# Mutating a minibinder against a cupin domain

The starting design was a helical minibinder of 70 residues, modeled against a cupin type-1 domain-containing protein from Pseudomonadota. All structures and changes in binding described here came from computation, not from laboratory measurement.

Target sequence: MTAPARTNPDANDAARTLTFEDDGTVPNNPDLPVVLLRGAVDPGAGEAAIRALYEANGWHETWTASVFDYQHYHPDAHEALCVAQGWADIQIGGPSGEILRVSAGDAMILPAGVGHCRCDKSDDFQICGGYPSDQPHATVIRAPDERRPDHVDQIAALSRPKTDPIFGEGGALVVLWG

Starting design: MSLLEEAKEILKEEASPEDYQKFLAQVEKEKAQGVSFKGNPSALLKALKKVTTDPELIKLGDDFVDGHAH

The predicted pose of the binder on its target:
């Protein structure tokens, strides 16, 4: 019923990449960068429109919630995140990684293995997540205690999506992970 | 058990009967307006904030969203 959120092509052209090596605590993804798309959708779009956009682009099992405030990663799914409301400071890449302030309309695509942790947020913070169609169940691994050596192989074996969760076919994610 | 049923269990135990009934009414109002609570703990917190300013209940709602984070 809700139309997909309107996207901003300038964000596709201005995509940033951040690459993180395994730091012992989290495996990260040495092959695939985090893709940051600031202002990817209208900041007033709302969570339902962002989730509809994911679904239209073939990213599924969508949700609207927060990010855990402990260091964690997913060994079995790449993850799209787009802030629907408010802001958060999210540490990406493990305890020595980078802390990014993200606000409504900003998107981050985290390849499997990338550590993430919410450091702070506004009272009204909402963020929408989604996963590639062949990766429907993101397992939460709390680092470092739940990390297992086989996660590295699991991460390396994951397929790369054929669509960007925001921009679809030919979008920045496909180009940058291609 | 659905996110809504989990939220109902918590609030039935922790909120006054009046606040609990206000929450239930707000949820039904928002469903009628097309809001889905599936996969959406943030919508439940938002509904709670429309019916109460009790900081203890709001903290429970924040903790609920954090417990269903990703």
């Amino acid at each position: 019923m809700t139309a997909p959120a309107r996207t901003n092509p300038d964000a596709n052209d201005a995509a940033r990449t951040l690459t993180f090596e395994d730091d012992g605590t989290v495996p990260n993804n040495p092959d695939l960068p985090v893709v940051l798309l600031r202002g990817a959708v209208d900041p007033g779009a709302g969570e339902a429109a962002i989730r509809a956009l994911y679904e239209a682009n073939g990213w599924h099992e969508t949700w609207t919630a927060s990010v855990f405030d402990y260091q964690h990663y997913h060994p079995d799914a790449h993850e799209a995140l787009c802030v629907a409301q408010g802001w958060a400071d999210i540490q990406i890449g493990g305890p020595s990684g980078e802390i990014l302030r993200v606000s409504a309309g900003d998107a981050m695509i985290l390849p499997a293995g990338v550590g993430h942790c919410r450091c702070d947020k506004s009272d009204d913070f909402q963020i929408c997540g989604g996963y590639p169609s062949d990766q429907p169940h993101a397992t939460v691994i709390r680092a470092p205690d739940e990390r297992r050596p086989d996660h590295v192989d699991q991460i390396a074996a994951l397929s790369r999506p054929k669509t960007d969760p925001i921009f679809g076919e030919g979008g920045a994610l496909v180009v940058l992970w291609g | 058990m659905s996110l809504l049923e989990e939220a109902k269990e918590i609030l039935k135990e922790e909120a006054s009967p009046e606040d609990y009934q206000k929450f239930l009414a707000q949820v039904e109002k928002e469903k009628a307006q097309g809001v889905s609570f599936k996969g959406n703990p943030s919508a439940l917190l938002k509904a709670l904030k429309k019916v109460t300013t009790d900081p203890e209940l709001i903290k429970l709602g924040d903790d609920f969203v954090d417990g269903h984070a990703h």

Two parts of the binder met the target loop running from W63 to F68. Binder residues 38 to 42, a loop and the start of helix 3, lay along target T64 and A65 and reached out to E47, R51 and Q126. The binder's tail, A69 and H70, lay against target W63 and S66 to F68. Nearby, binder V65 rested on target A65, D66 formed a salt bridge with target R118, and K49 hydrogen-bonded to the backbone of target D123.

Each trial mutated the working design, the best one so far, and was judged against it.

## Trial 1: N40D

Binder N40, in the loop before helix 3, hydrogen-bonded to target E47 and lay against T64. Modeling suggested that N40D impaired binding, and no reliable pose emerged. Aspartate resembles asparagine in shape, but it probably suffered from losing the hydrogen-bond donor and placing a negative charge beside E47.

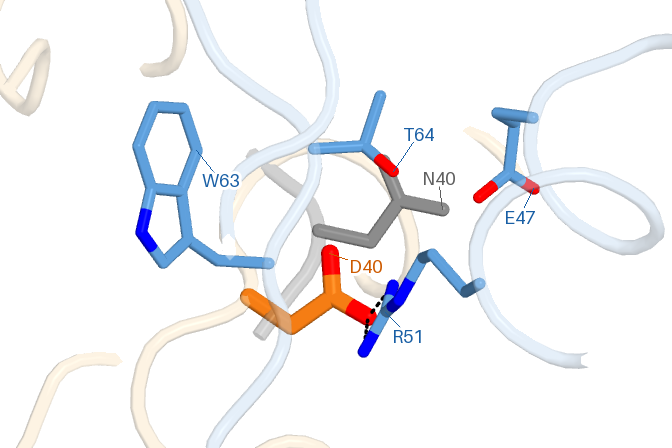
N40D near target E47, R51, W63 and T64, with the old side chain gray, the new one orange and target residues blue. Only one of the repeated predictions is pictured each time, with dashes for its possible hydrogen bonds; the description keeps to bonds found in a majority of the models.

## Trial 2: G39S and S42E

Binder G39 paired its backbone with that of target T64. S42, in helix 3, hydrogen-bonded to the T64 backbone and touched T64 and Q126. The predicted verdict on G39S with S42E was an impaired binder. Its placement was uncertain, and neither mutation could be blamed individually.

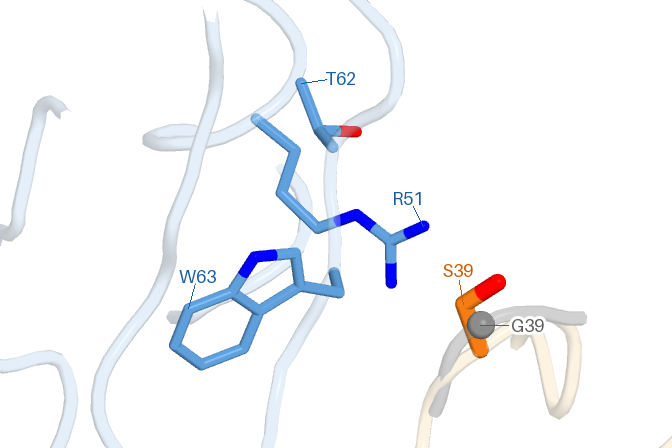
G39S near target R51, T62 and W63.

## Trial 3: G67A

Binder G67, in helix 4, only grazed target F68. With G67A, predicted affinity was essentially unaltered. Alanine grazed F68 too, so its methyl group apparently added little. The binder lost its S42 hydrogen bond to target T64, V65 contact with A65 and H70 bond to Y131, at no clear cost. The mutation was not kept.

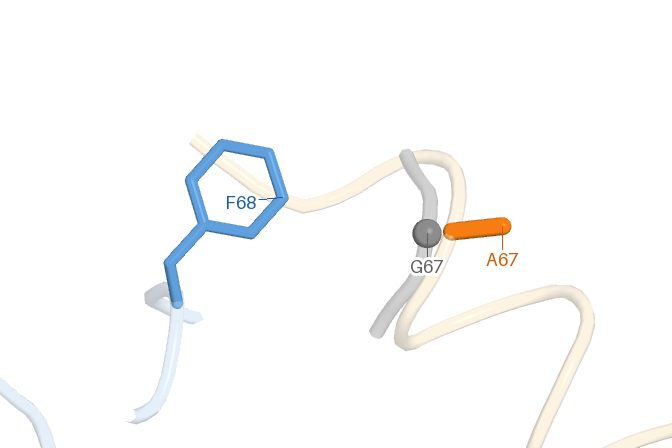
G67A near target F68.

## Trial 4: K38N and G39K

Both binder loop residues used their backbones, K38 bonding to target R51 and G39 to T64. Carrying K38N and G39K, the binder was expected to bind about as well as the working design. Both backbone bonds survived, and K39 added a salt bridge with target E61 and packing against W63. These gains may have been offset, since binder S42 lost hold of target T64 and V65 left A65. The pair was set aside.

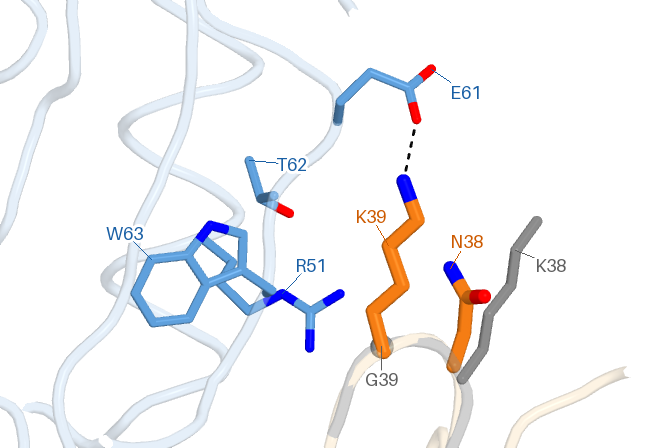
K38N and G39K near target R51, E61, T62 and W63.

## Trial 5: P41E

Binder P41, at the start of helix 3, rested on target A65. P41E weakened predicted binding and left no dependable pose. Proline's rigid, nonpolar ring probably suited this small hydrophobic spot better than a flexible, charged side chain did.

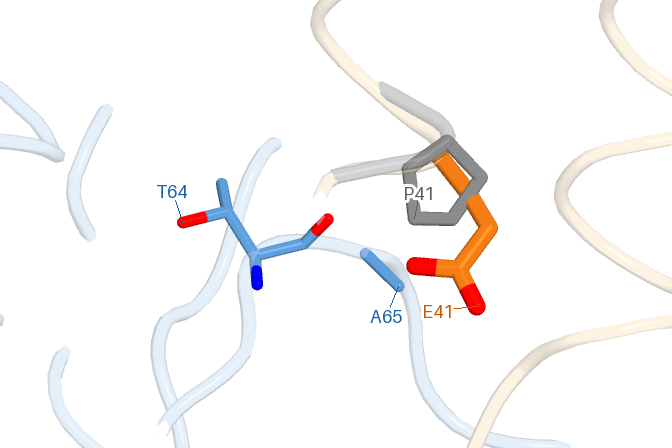
P41E near target T64 and A65.

## Trial 6: P41L and S42E

These neighboring binder residues covered target A65 (P41) and T64 and Q126 (S42). When modeled together, P41L and S42E appeared to impair binding severely, and the complex could not be placed with confidence. Both setbacks involving S42E made it a suspect, but it was never tried alone.

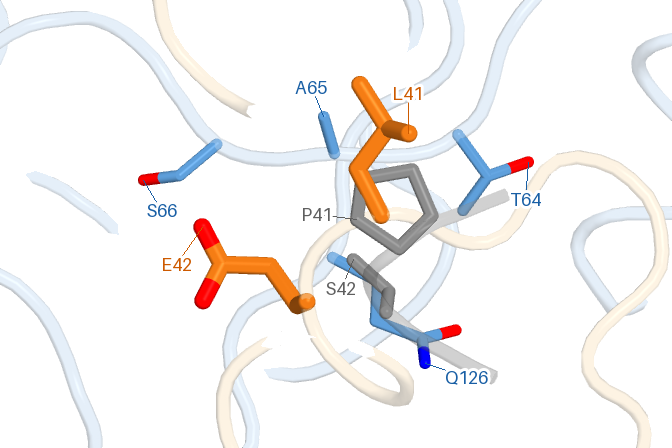
P41L and S42E near target T64, A65, S66 and Q126.

## Trial 7: N40L and H70M

Binder N40 bonded to target E47. The terminal H70 packed against target W63, bonded to Y131 and used its backbone to hold S66, F68 and H72. For N40L with H70M, the computed verdict was a much poorer binder, with no trustworthy pose. Both replacements removed side-chain hydrogen-bond donors, so either could have been responsible.

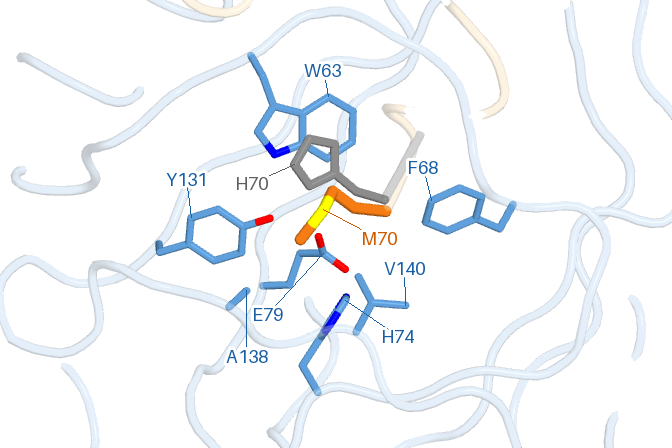
H70M near target W63, F68, E79 and Y131.

## Trial 8: K46H

Binder K46, in helix 3, lightly brushed target Q85 and Q126. Predicted affinity was compromised by K46H, and the pose became uncertain. Such faint contacts explained little, although histidine may have lacked the reach and flexibility to meet these glutamines.

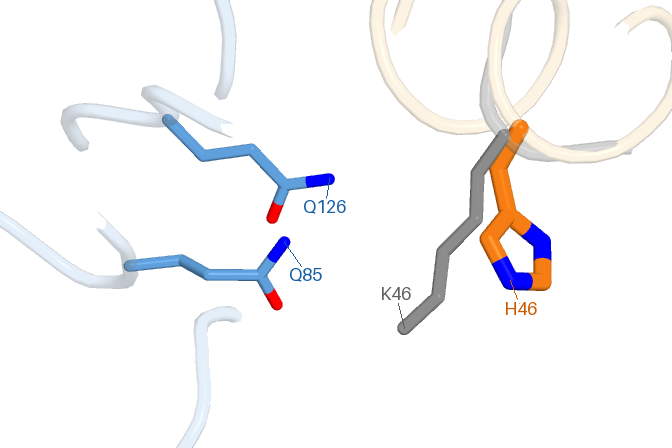
K46H near target Q85 and Q126.

## Trial 9: E30D

Binder E30, in helix 2, had no consistent contact with the target. Carrying E30D, the binder was predicted to bind more strongly. D30 made no consistent contact either, so the interface offered no explanation. E30D joined the working design.

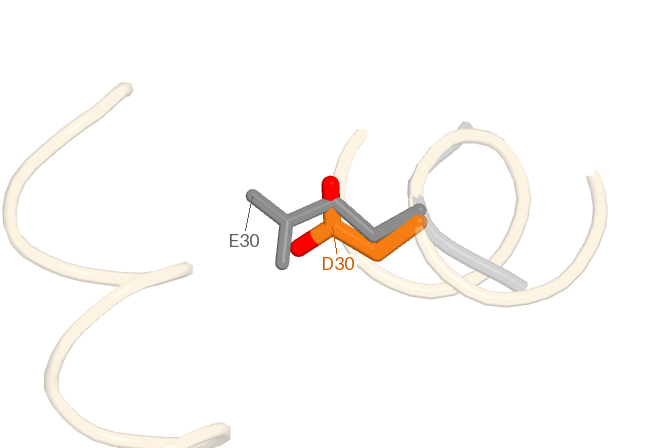
E30D, with no target residue close enough to be drawn.

## Trial 10: G39N

Binder G39 offered only its backbone bond to target T64. G39N strengthened predicted binding. Asparagine kept that bond, added a hydrogen bond to the backbone of target T62 and packed against W63, while binder V65 slipped off target A65. The amide probably helped by reaching a backbone partner that glycine could not. A side chain here had not sufficed in the serine and lysine variants, though both carried second mutations. G39N was carried forward.

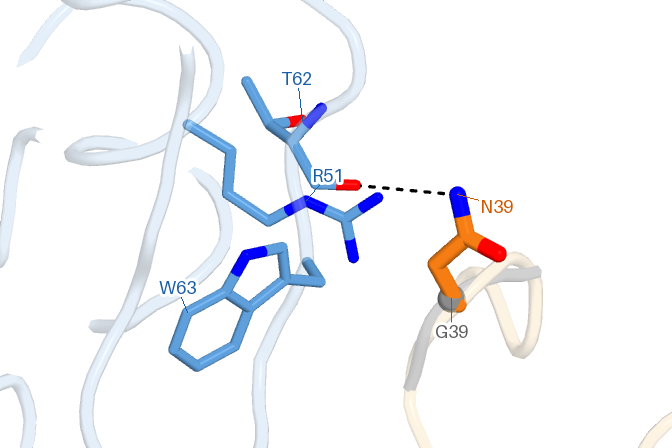
G39N near target R51, T62 and W63.

## Trial 11: K38L and S42W

Binder K38 held target R51 through its backbone, while S42 sat against T64 and Q126. In the model, K38L with S42W appeared to impair binding greatly. L38 kept the backbone bond. W42 lay against target A65 and Q126 but gave up T64, and binder D66 lost its salt bridge with R118. Tryptophan's bulk was the likelier cause, though the pairing left this unproven.

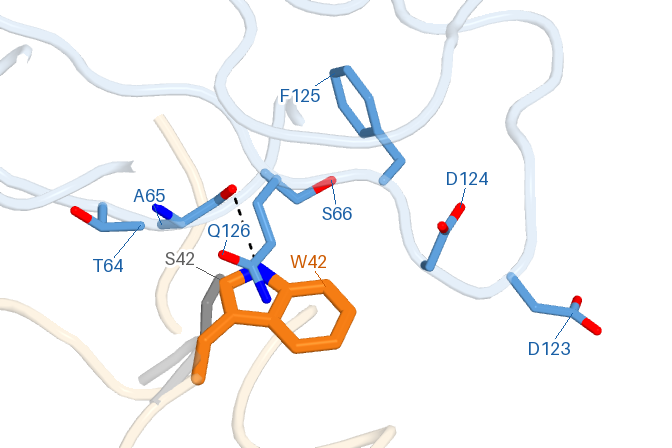
S42W near target T64, A65, S66 and Q126.

## Trial 12: A69G

Binder A69, in the tail, nestled against target S66, V67 and F68. The predicted verdict on A69G was a weaker binder. Glycine only skimmed target A65, S66 and F68, although binder V65 regained A65. Removing the methyl group probably cost close packing and loosened the tail.

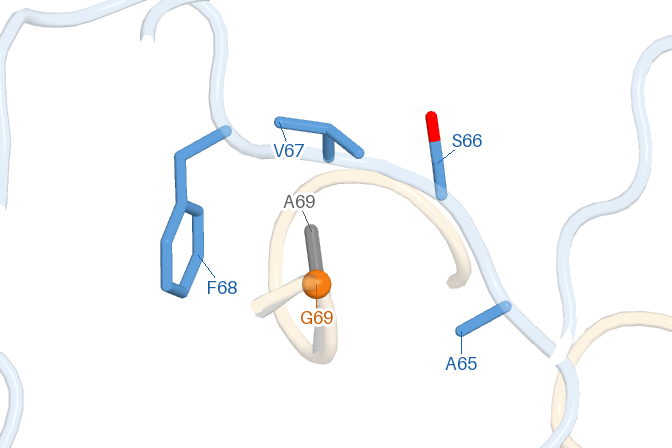
A69G near target A65, S66, V67 and F68.

## Trial 13: A69M

The same binder alanine, packed against target S66 to F68, next became methionine. Expected affinity fell sharply with A69M, and no convincing pose remained. Together with the glycine result, this suggested a shallow site with room for a methyl group and little more.

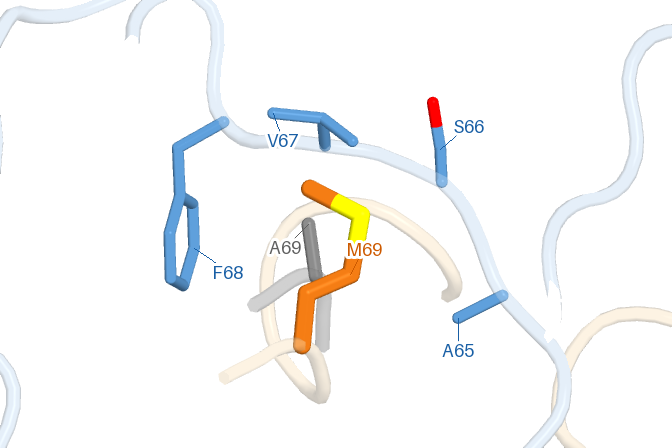
A69M near target A65, S66, V67 and F68.

## Trial 14: S2T and A43G

Neither binder S2, near the N-terminus, nor A43, in helix 3, touched the target steadily. With S2T and A43G, the design was predicted to be a stronger binder. T2 still made no steady contact, and G43 just brushed target Q126. Binder K46 gained a hydrogen bond to target Q85, while S42 lost its side-chain bond to the T64 backbone. Glycine may have let helix 3 settle differently, but neither mutation was isolated. Both entered the working design.

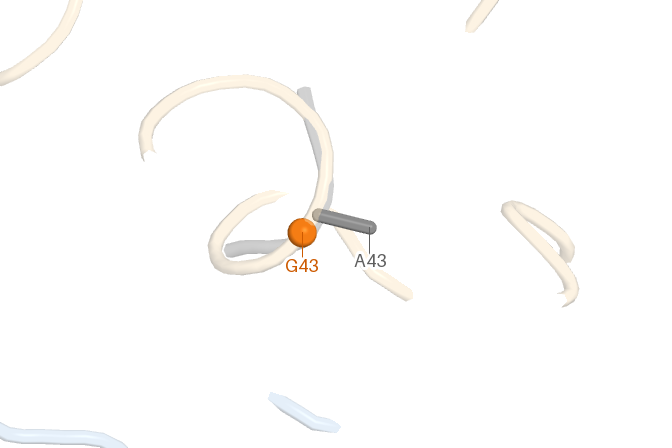
A43G, with no target residue close enough to be drawn.

## Trial 15: P41D

Binder P41 still rested on target A65. P41D greatly weakened computed binding. Aspartate kept touching A65 and even formed a backbone bond with target T64, but binder N40 lost its packing on T64, and H70 lost a hydrogen bond that it had by then formed with target W63. As with glutamate, the likely trouble was added charge and the loss of proline's rigidity.

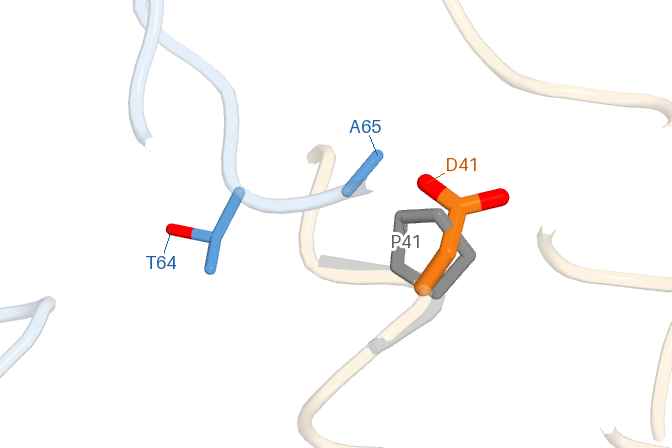
P41D near target T64 and A65.

## Trial 16: D66Q

Binder D66, in helix 4, formed the salt bridge with target R118. As modeled, D66Q appeared to leave binding about the same. Glutamine hydrogen-bonded to target R118 and D69, suggesting that neutral polar contacts could stand in for the charge pair. The working design retained D66.

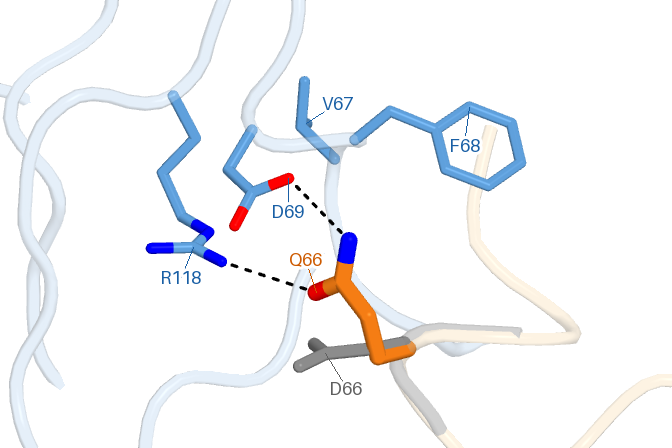
D66Q near target V67, F68, D69 and R118.

## Trial 17: N40R and S42Y

Binder N40 touched target E47 and T64. S42 now bonded to the backbones of target T64 and A65 and lay against T64 and Q126. The computed verdict on N40R with S42Y was a badly impaired binder. R40 formed a salt bridge with E47 and stayed against T64, but Y42 kept only Q126. Binder K46, K49 and D66 lost their bonds to target Q85, D123 and R118. One or both large side chains probably pushed the binder out of position.

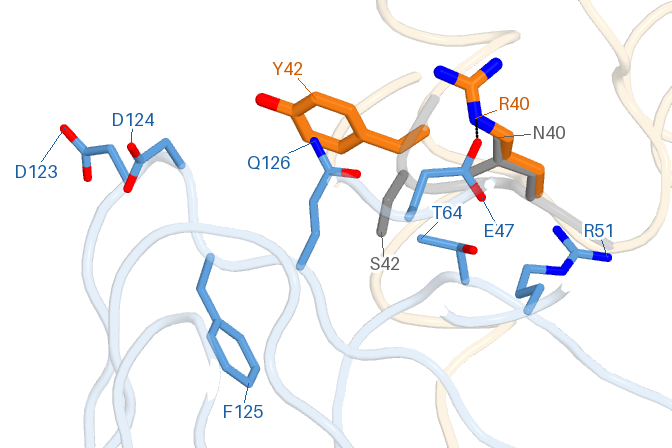
N40R and S42Y near target E47, R51, T64, D123 and Q126.

## Trial 18: N40S

Binder N40 still combined a hydrogen bond to target E47 with packing on T64. Predicted affinity dropped with N40S. Serine preserved the E47 bond but no longer packed on T64. Binder S42 recovered its side-chain bond to target T64 and V65 returned to A65, while H70 lost its bond to W63. Asparagine's advantage seemed to lie in donating a hydrogen bond while also fitting against T64.

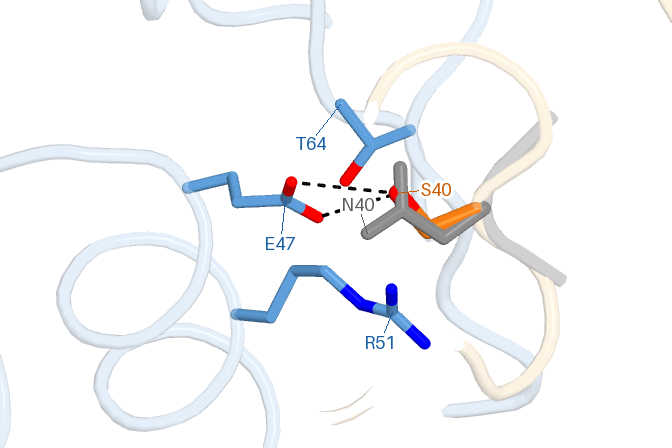
N40S near target E47, R51 and T64.

## The final design

The best design came from trial 14 and carried S2T, E30D, G39N and A43G. It was predicted to bind far better than the start, with a confidently modeled interface.

Final design: MTLLEEAKEILKEEASPEDYQKFLAQVEKDKAQGVSFKNNPSGLLKALKKVTTDPELIKLGDDFVDGHAH

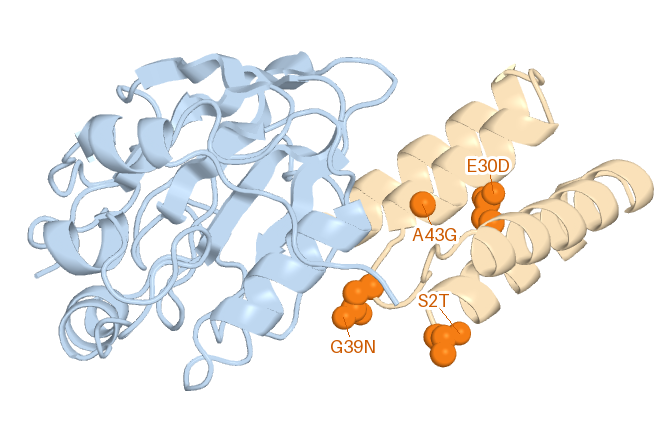
The final complex, with the target pale blue, the binder pale orange and side chains that differ from the start shown as orange spheres.

## What this target wants from a binder

The predictions favored a close fit along the target's T62 to F68 loop, with extensive backbone hydrogen bonding. Binder position 39 did best with asparagine reaching target T62 and W63. Position 40 also favored asparagine, between target E47 and T64. Proline suited position 41, against target A65, and position 42 appeared to need a small polar residue such as serine. In the tail, alanine fitted position 69. H70 made extensive contacts, including target W63 and Y131, although it was never mutated alone.

Around this core, lysine was preferred to histidine at binder position 46, near target Q85. Position 66 accepted aspartate or glutamine opposite target R118, and position 38 bonded to target R51 through its backbone with every side chain tried.

The predictions disfavored acidic residues at binder positions 40 and 41, and either shrinking or enlarging A69. Every variant with a larger residue at 42 also fared worse, though always alongside another mutation. A new salt bridge did not ensure better predicted binding when the surrounding fit was lost.